Q: The target is a MaoC family dehydratase: MFEAKEQVGANPDGVTTPAASGSHAETGGFYLDDLWVGQRFRSGSVTIDAAGIKAFAAAYDPQPFHLDDAAARGTLFGGLSASGWHTAALTMRLIVDGGLPIAGGVIGASGELAWPRPTRPGDVLTVDTEVLSITPSRSRPERGTATMRSETRNQNGEPVQIFTMNLIIPRRPVPAA

The starting minibinder is: KKTFRELIAEYVDEAEKAYAKAKTKEEKEAVKKALRKKYPNFPESQFESLENLVEDPEKLKEYRELIKAGDEVNNL

Predicted starting complex, target first:
Amino acid sequence: MFEAKEQVGANPDGVTTPAASGSHAETGGFYLDDLWVGQRFRSGSVTIDAAGIKAFAAAYDPQPFHLDDAAARGTLFGGLSASGWHTAALTMRLIVDGGLPIAGGVIGASGELAWPRPTRPGDVLTVDTEVLSITPSRSRPERGTATMRSETRNQNGEPVQIFTMNLIIPRRPVPAA
Amino acid sequence: KKTFRELIAEYVDEAEKAYAKAKTKEEKEAVKKALRKKYPNFPESQFESLENLVEDPEKLKEYRELIKAGDEVNNL
């Protein structure tokens, strides 16, 4: 669960209308034409705690080492740890909250996940994303693909997740004359 | 309103010219600071990437080829 005080039962009220407004939000995010190989994006942060770890696990990945610290101590994890899928969900939240501001949203065609280290109660997570490649579509001129590597790191700079995404990214629409 | 593509192109062109004149690390850092102030529409996290783009000739070449290819598609 995020350390940020999420309103009980509320969606973020900051959801904006389409990107017609005119400031950073007005650019609406980065189109394919705005990207380059080696470009990096950095997210804000989120703190995960034991209660959040257990709540996610109870709903989505109820294995003993994600639910109970004592049970986890006898396992490969060596202590309570977040589900890898919980780390992935937090990563997407950080991405959506400005960590990877792609026009139209982050729409994945495929991807790979690795969990090099456990995510522990008290970890402060950030996401750094690098553009690895960009492939304009010859058959669909309105879009292309990009391969992005998002590393989710704890407070010690250590990766807890590496997410390599193949994203579908639009080109900026050409205005009608 | 200028697009990110237009702002990036302006930033790169201006940065290249200014870096060619910067003789010291202090002068280069002053250029970076001035450019950050001049281009406030970029997300703050993007300035390091823009600086790296300008400083890497191969990345800059790839970027320029990508926007040229996109312009050709958009002009069909």

A: All structures and effects on binding here are a prediction model's estimates, presumably reasonable but not measured.

Q: What comes of changing binder isoleucine 8 to proline, serine 45 to tyrosine and serine 49 to leucine?

A: Predicted binding is much weaker, with no reliable pose. Ile8 and Ser49 normally touch target Trp36, Ser49 hydrogen-bonds to the target's Arg40 backbone, and Ser45 meets target Arg42. Proline may disrupt helix 1, and leucine's side chain cannot hydrogen-bond.

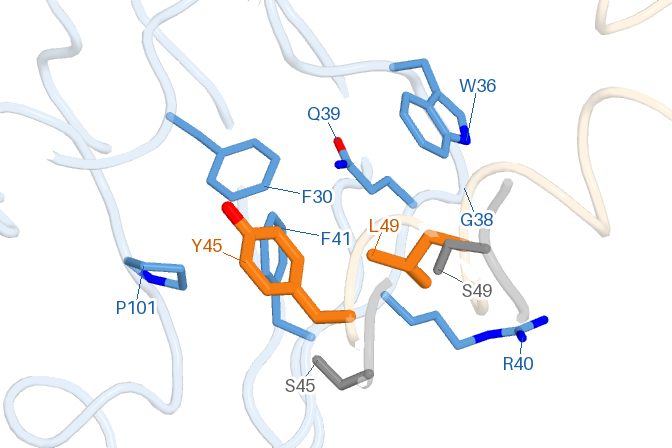
Serine 49 to leucine and serine 45 to tyrosine, overlaid on the earlier pose (old gray, new orange), near target Trp36 and Arg40 (blue). In every panel, a dashed line is a polar contact in that particular model; some don't hold up in repeat predictions, and the text doesn't count them.

Q: How about arginine 5 to isoleucine, asparagine 41 to histidine, glycine 70 to lysine and valine 73 to proline?

A: This step gives far weaker predicted binding and no dependable pose. Originally, Arg5 has a backbone hydrogen bond with target Asp34 and Val73 rests on target Pro141, while the other two make little contact. Proline may distort helix 4.

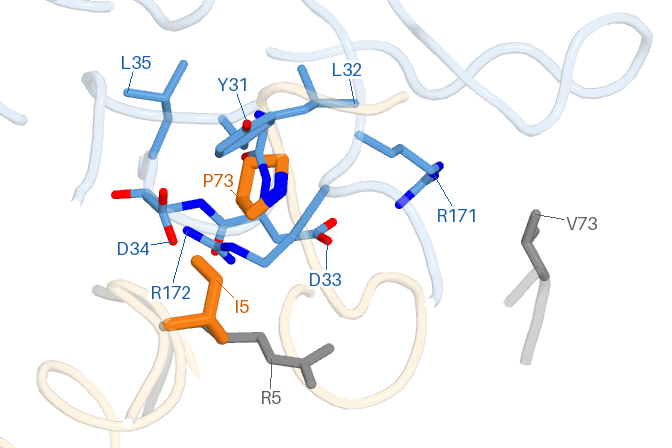
Arginine 5 to isoleucine and valine 73 to proline on the earlier pose, near target Asp34 and Arg171.

Q: And glutamate 48 to arginine, leucine 53 to lysine, glutamate 62 to leucine and tyrosine 63 to leucine?

A: Modelled binding is much weaker, and the pose is uncertain. Leu53 and Tyr63 ordinarily cover target Trp36, while Glu48 pairs with target Arg42. Charging that hydrophobic patch or reversing the acid's charge could each hurt.

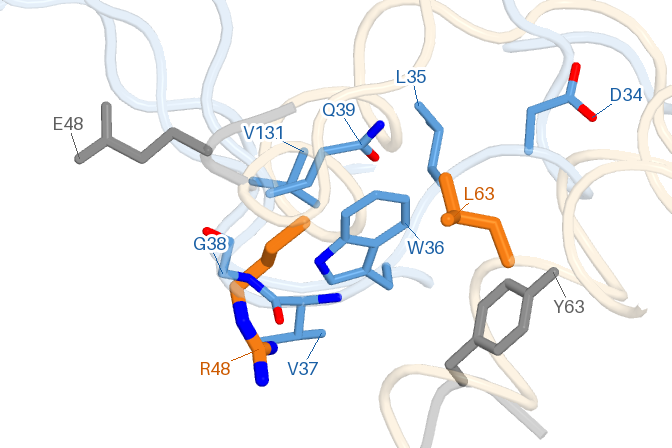
Glutamate 48 to arginine and tyrosine 63 to leucine on the earlier pose, near target Trp36 and Gln39.

Q: What does glutamate 62 to alanine do?

A: It strengthens predicted binding and is carried forward. Glu62 only grazes target Val37, and alanine makes no lasting contact. The pose shifts and binder Arg5 gains a salt bridge to target Asp33, so the benefit may be indirect.

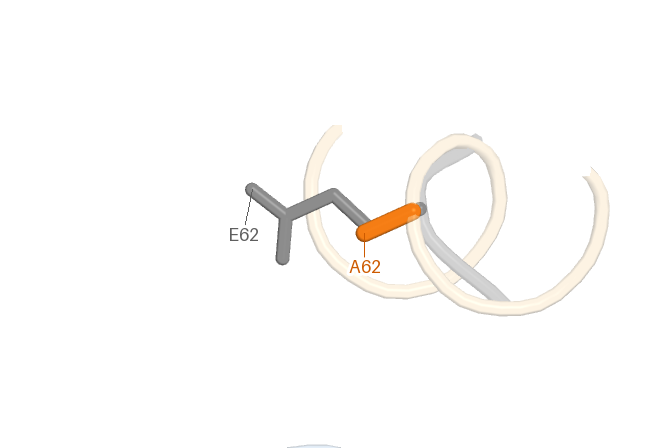
Glutamate 62 to alanine, with the old binder overlaid on the new pose.

Q: What about arginine 5 to valine, serine 49 to glutamine and isoleucine 67 to lysine?

A: Against the best design so far, predicted binding is far weaker, without a trustworthy pose. Arg5 and Ile67 otherwise contact target Asp33. Valine cannot keep the salt bridge, and glutamine may crowd serine's place beside target Trp36 and Gln39.

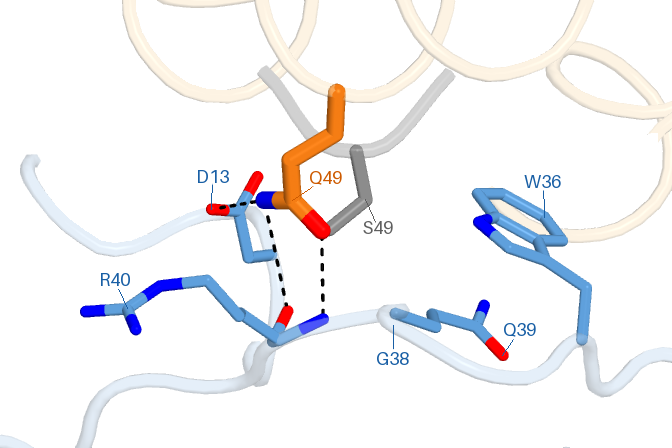
Serine 49 to glutamine, near target Trp36, Gln39 and Arg40.

Q: And alanine 9 to glycine, glutamate 44 to leucine, tyrosine 63 to histidine and isoleucine 67 to serine?

A: Binding is predicted to be weaker. His63 still touches target Trp36 but loses tyrosine's contact with target Leu35 and its hydrogen bond to the Asp33 backbone. In the shifted pose, binder Ser67 and Arg5 also withdraw from that aspartate. Positions 9 and 44 stay off the interface.

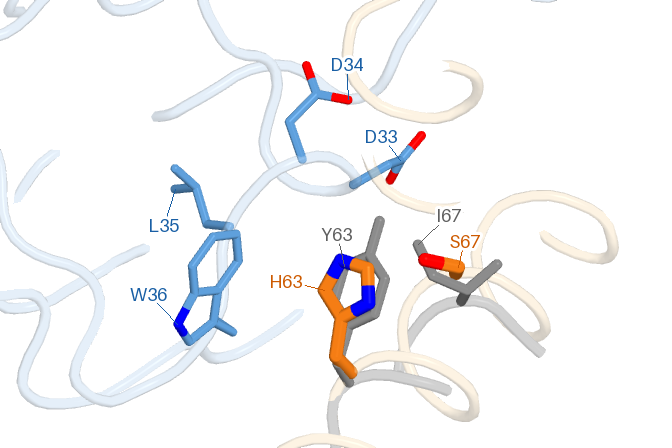
Tyrosine 63 to histidine and isoleucine 67 to serine, near target Asp33 and Trp36.

Q: What follows from asparagine 52 to aspartate, alanine 69 to glutamate and glycine 70 to phenylalanine?

A: Much stronger predicted binding makes this the best design so far. All three positions go from little or no contact to engaging the target as the pose shifts. Asp52 forms a salt bridge with target Arg40, Glu69 leans on target Pro136, and Phe70 nestles against target Leu32, Asp33, Pro136 and Arg171. The ring plausibly fills space glycine leaves empty, though the credit cannot be divided.

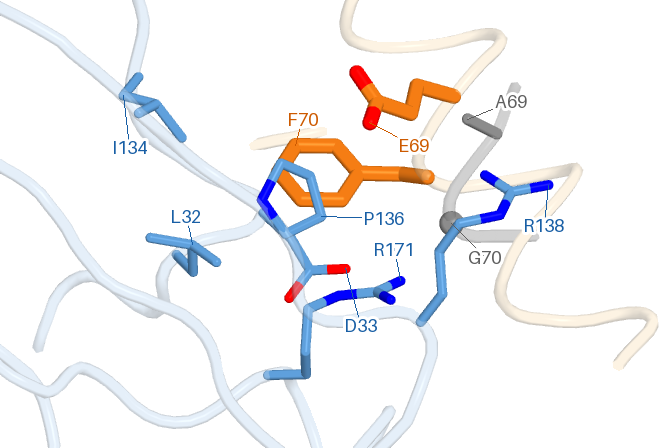
Glycine 70 to phenylalanine and alanine 69 to glutamate, near target Leu32, Pro136 and Arg171.

Q: How does proline 43 to tyrosine fare?

A: Computed binding is much weaker, and no clear pose emerges. This loop proline lies against target Phe30, where tyrosine may be too bulky.

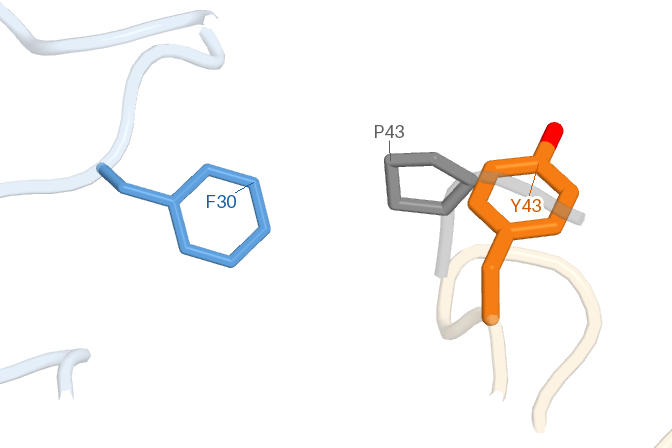
Proline 43 to tyrosine on the earlier pose, beside target Phe30.

Q: And glutamine 46 to valine, glutamate 48 to arginine, aspartate 52 to alanine and leucine 66 to valine?

A: Predicted binding weakens sharply, leaving the pose unresolved. Valine cannot reproduce Gln46's hydrogen bonds to target Gln39 and the Arg40 backbone, nor alanine Asp52's salt bridge. Shortening Leu66 may also loosen packing against target Ile134 and Pro136.

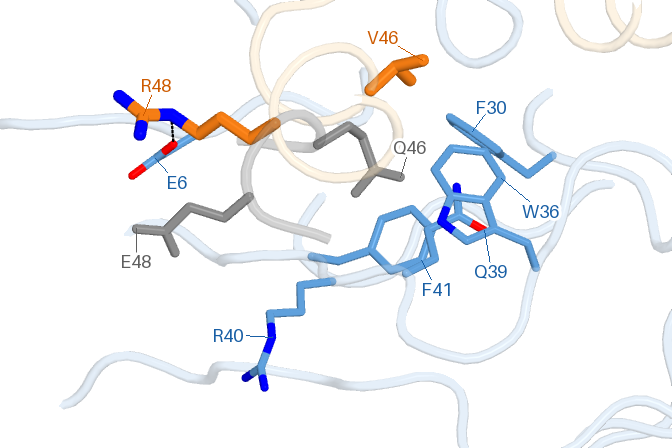
Glutamine 46 to valine and glutamate 48 to arginine, near target Gln39 and Arg40.

Q: What about arginine 5 to proline alone?

A: Far weaker binding is predicted, with no settled pose. Arg5 pairs with target Asp33 and has a backbone hydrogen bond with target Asp34. Proline lacks both the charge and a backbone amide hydrogen, which likely matters here.

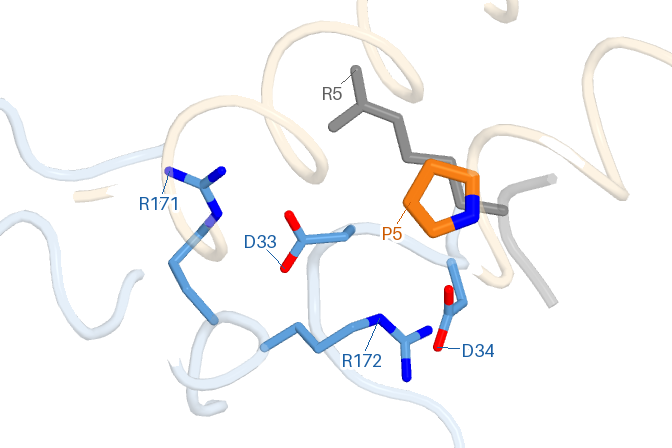
Arginine 5 to proline on the earlier pose, near target Asp33 and Asp34.

Q: What happens with phenylalanine 4 to isoleucine, isoleucine 67 to glutamine, valine 73 to leucine and leucine 76 to glutamine?

A: Predicted binding is stronger, and all four edits are kept. Leu73 trades valine's contact with target Pro141 for Pro136, Arg138 and Arg171, perhaps through its longer reach. Ile4 retains target Phe30 and Asp34, while both glutamines make little or no contact. Binder Arg5 loses its salt bridge, suggesting that pairing is dispensable.

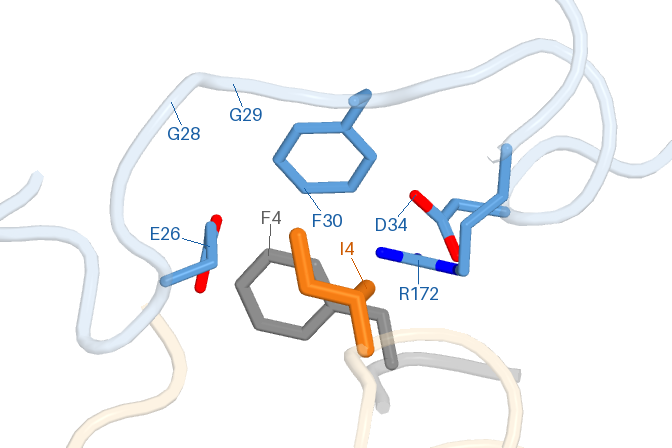
Phenylalanine 4 to isoleucine, near target Phe30 and Asp34.

Q: And asparagine 74 to aspartate?

A: Modelled binding is essentially unchanged, so asparagine stays. Its hydrogen bond to target Arg171 becomes a salt bridge, but binder Arg5 now sits near that same positive charge, possibly offsetting any gain.

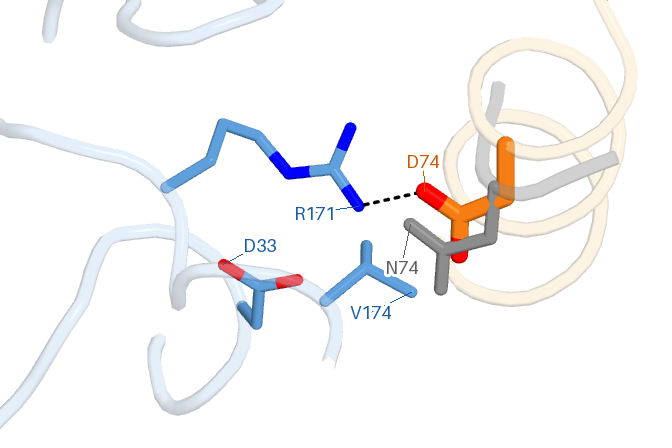
Asparagine 74 to aspartate, near target Asp33 and Arg171.

Q: How about asparagine 41 to histidine, glutamine 46 to arginine, glutamate 48 to aspartate and glutamate 72 to methionine?

A: This step greatly weakens predicted binding. Arg46 finds salt bridges to target Glu26 and Asp34, but abandons glutamine's hydrogen bonds and approaches the positive target Arg172. Asp48 and Met72 lose salt bridges to target Arg42 and Arg138, respectively, while position 41 stays peripheral. The new pairings apparently cannot cover these losses.

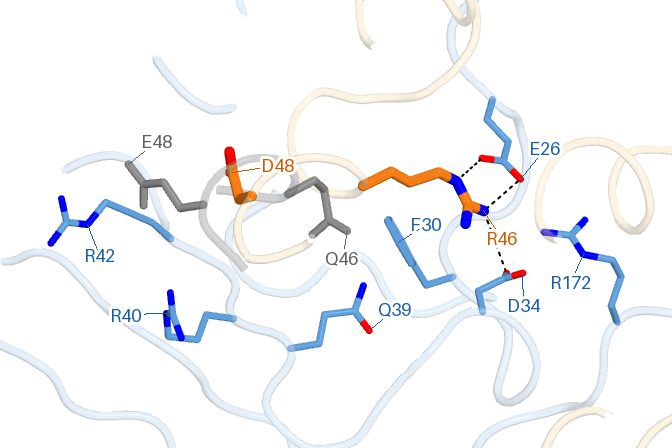
Glutamine 46 to arginine and glutamate 48 to aspartate, near target Glu26, Asp34 and Arg42.

Q: And proline 43 to alanine, glutamate 44 to arginine and phenylalanine 70 to tryptophan?

A: Predicted binding holds about level, so the best design so far stands. Trp70 touches the same target residues as phenylalanine, although binder Leu66 and Leu73 lose some packing. Ala43 gives up proline's contacts, by now with target Gly22 and His24, and Arg44 finds no steady partner. Proline itself therefore seems unnecessary.

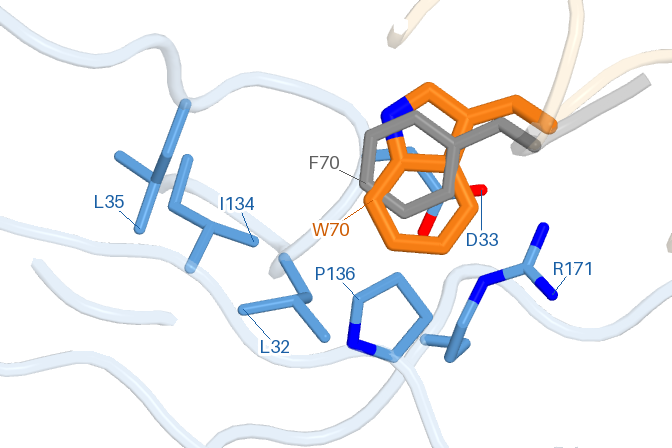
Phenylalanine 70 to tryptophan, near target Leu32, Pro136 and Arg171.

Q: What does phenylalanine 70 to proline do?

A: Expected binding becomes much weaker. The ring's contacts vanish, Pro70 meets only target Pro141, and the pose shifts. Lost packing and a distorted helix 4 are both plausible causes.

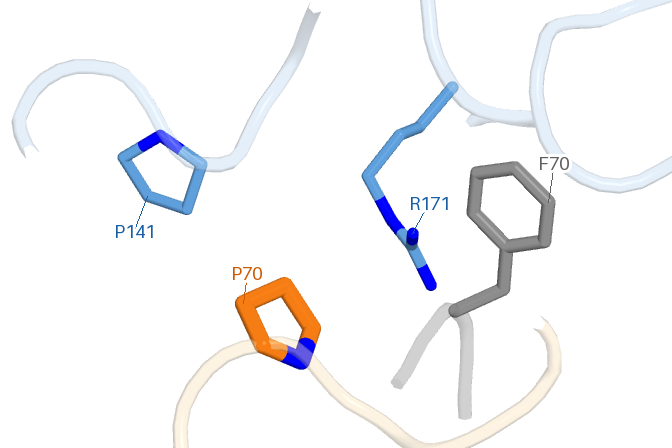
Phenylalanine 70 to proline, with the old binder on the new pose, near target Pro141 and Arg171.

Q: And arginine 5 to asparagine, isoleucine 8 to valine, serine 45 to tyrosine and leucine 73 to lysine?

A: The prediction is far weaker binding, with no convincing pose. Shortening Arg5 and Ile8 may reduce packing on target Asp33, Asp34 and Trp36. Tyrosine may not fit where Ser45 hydrogen-bonds to the target's Arg40 backbone, and Lys73 would bring positive charge near target Arg138 and Arg171.

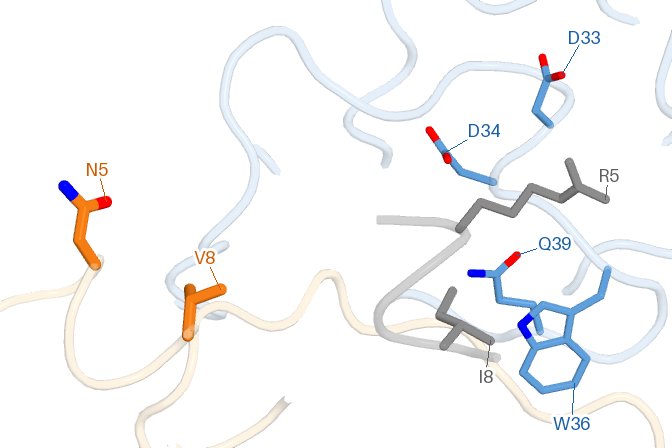
Arginine 5 to asparagine and isoleucine 8 to valine on the earlier pose, near target Asp34 and Trp36.

Q: Which design is best overall?

A: It carries Ile4, Asp52, Ala62, Gln67, Glu69, Phe70, Leu73 and Gln76, with much stronger predicted binding than the start: KKTIRELIAEYVDEAEKAYAKAKTKEEKEAVKKALRKKYPNFPESQFESLEDLVEDPEKLKAYRELQKEFDELNNQ

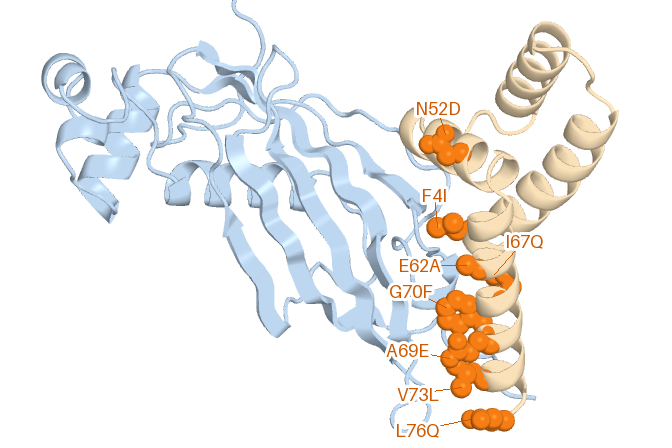
The final complex, target pale blue and binder pale orange, with edited side chains as orange spheres.

Q: What does this target want from a binder?

A: The predictions favor hydrophobic cover for target Trp36 from binder Ile8, Leu50, Leu53 and Tyr63, plus an aromatic ring at 70 and leucine at 73 near target Pro136 and Arg171. They favor binder Ser45, Gln46 and Ser49 hydrogen-bonding to the target's Arg40 backbone, binder Arg5 against target Asp33 and Asp34, and acids at 48, 52 and 72 facing target Arg42, Arg40 and Arg138.

They disfavor proline at 5 or 70 and tyrosine at 43. Bulk at 45 or 49 and positive charge at 46, 48, 53 or 73 also look risky, though that evidence comes only from combined edits.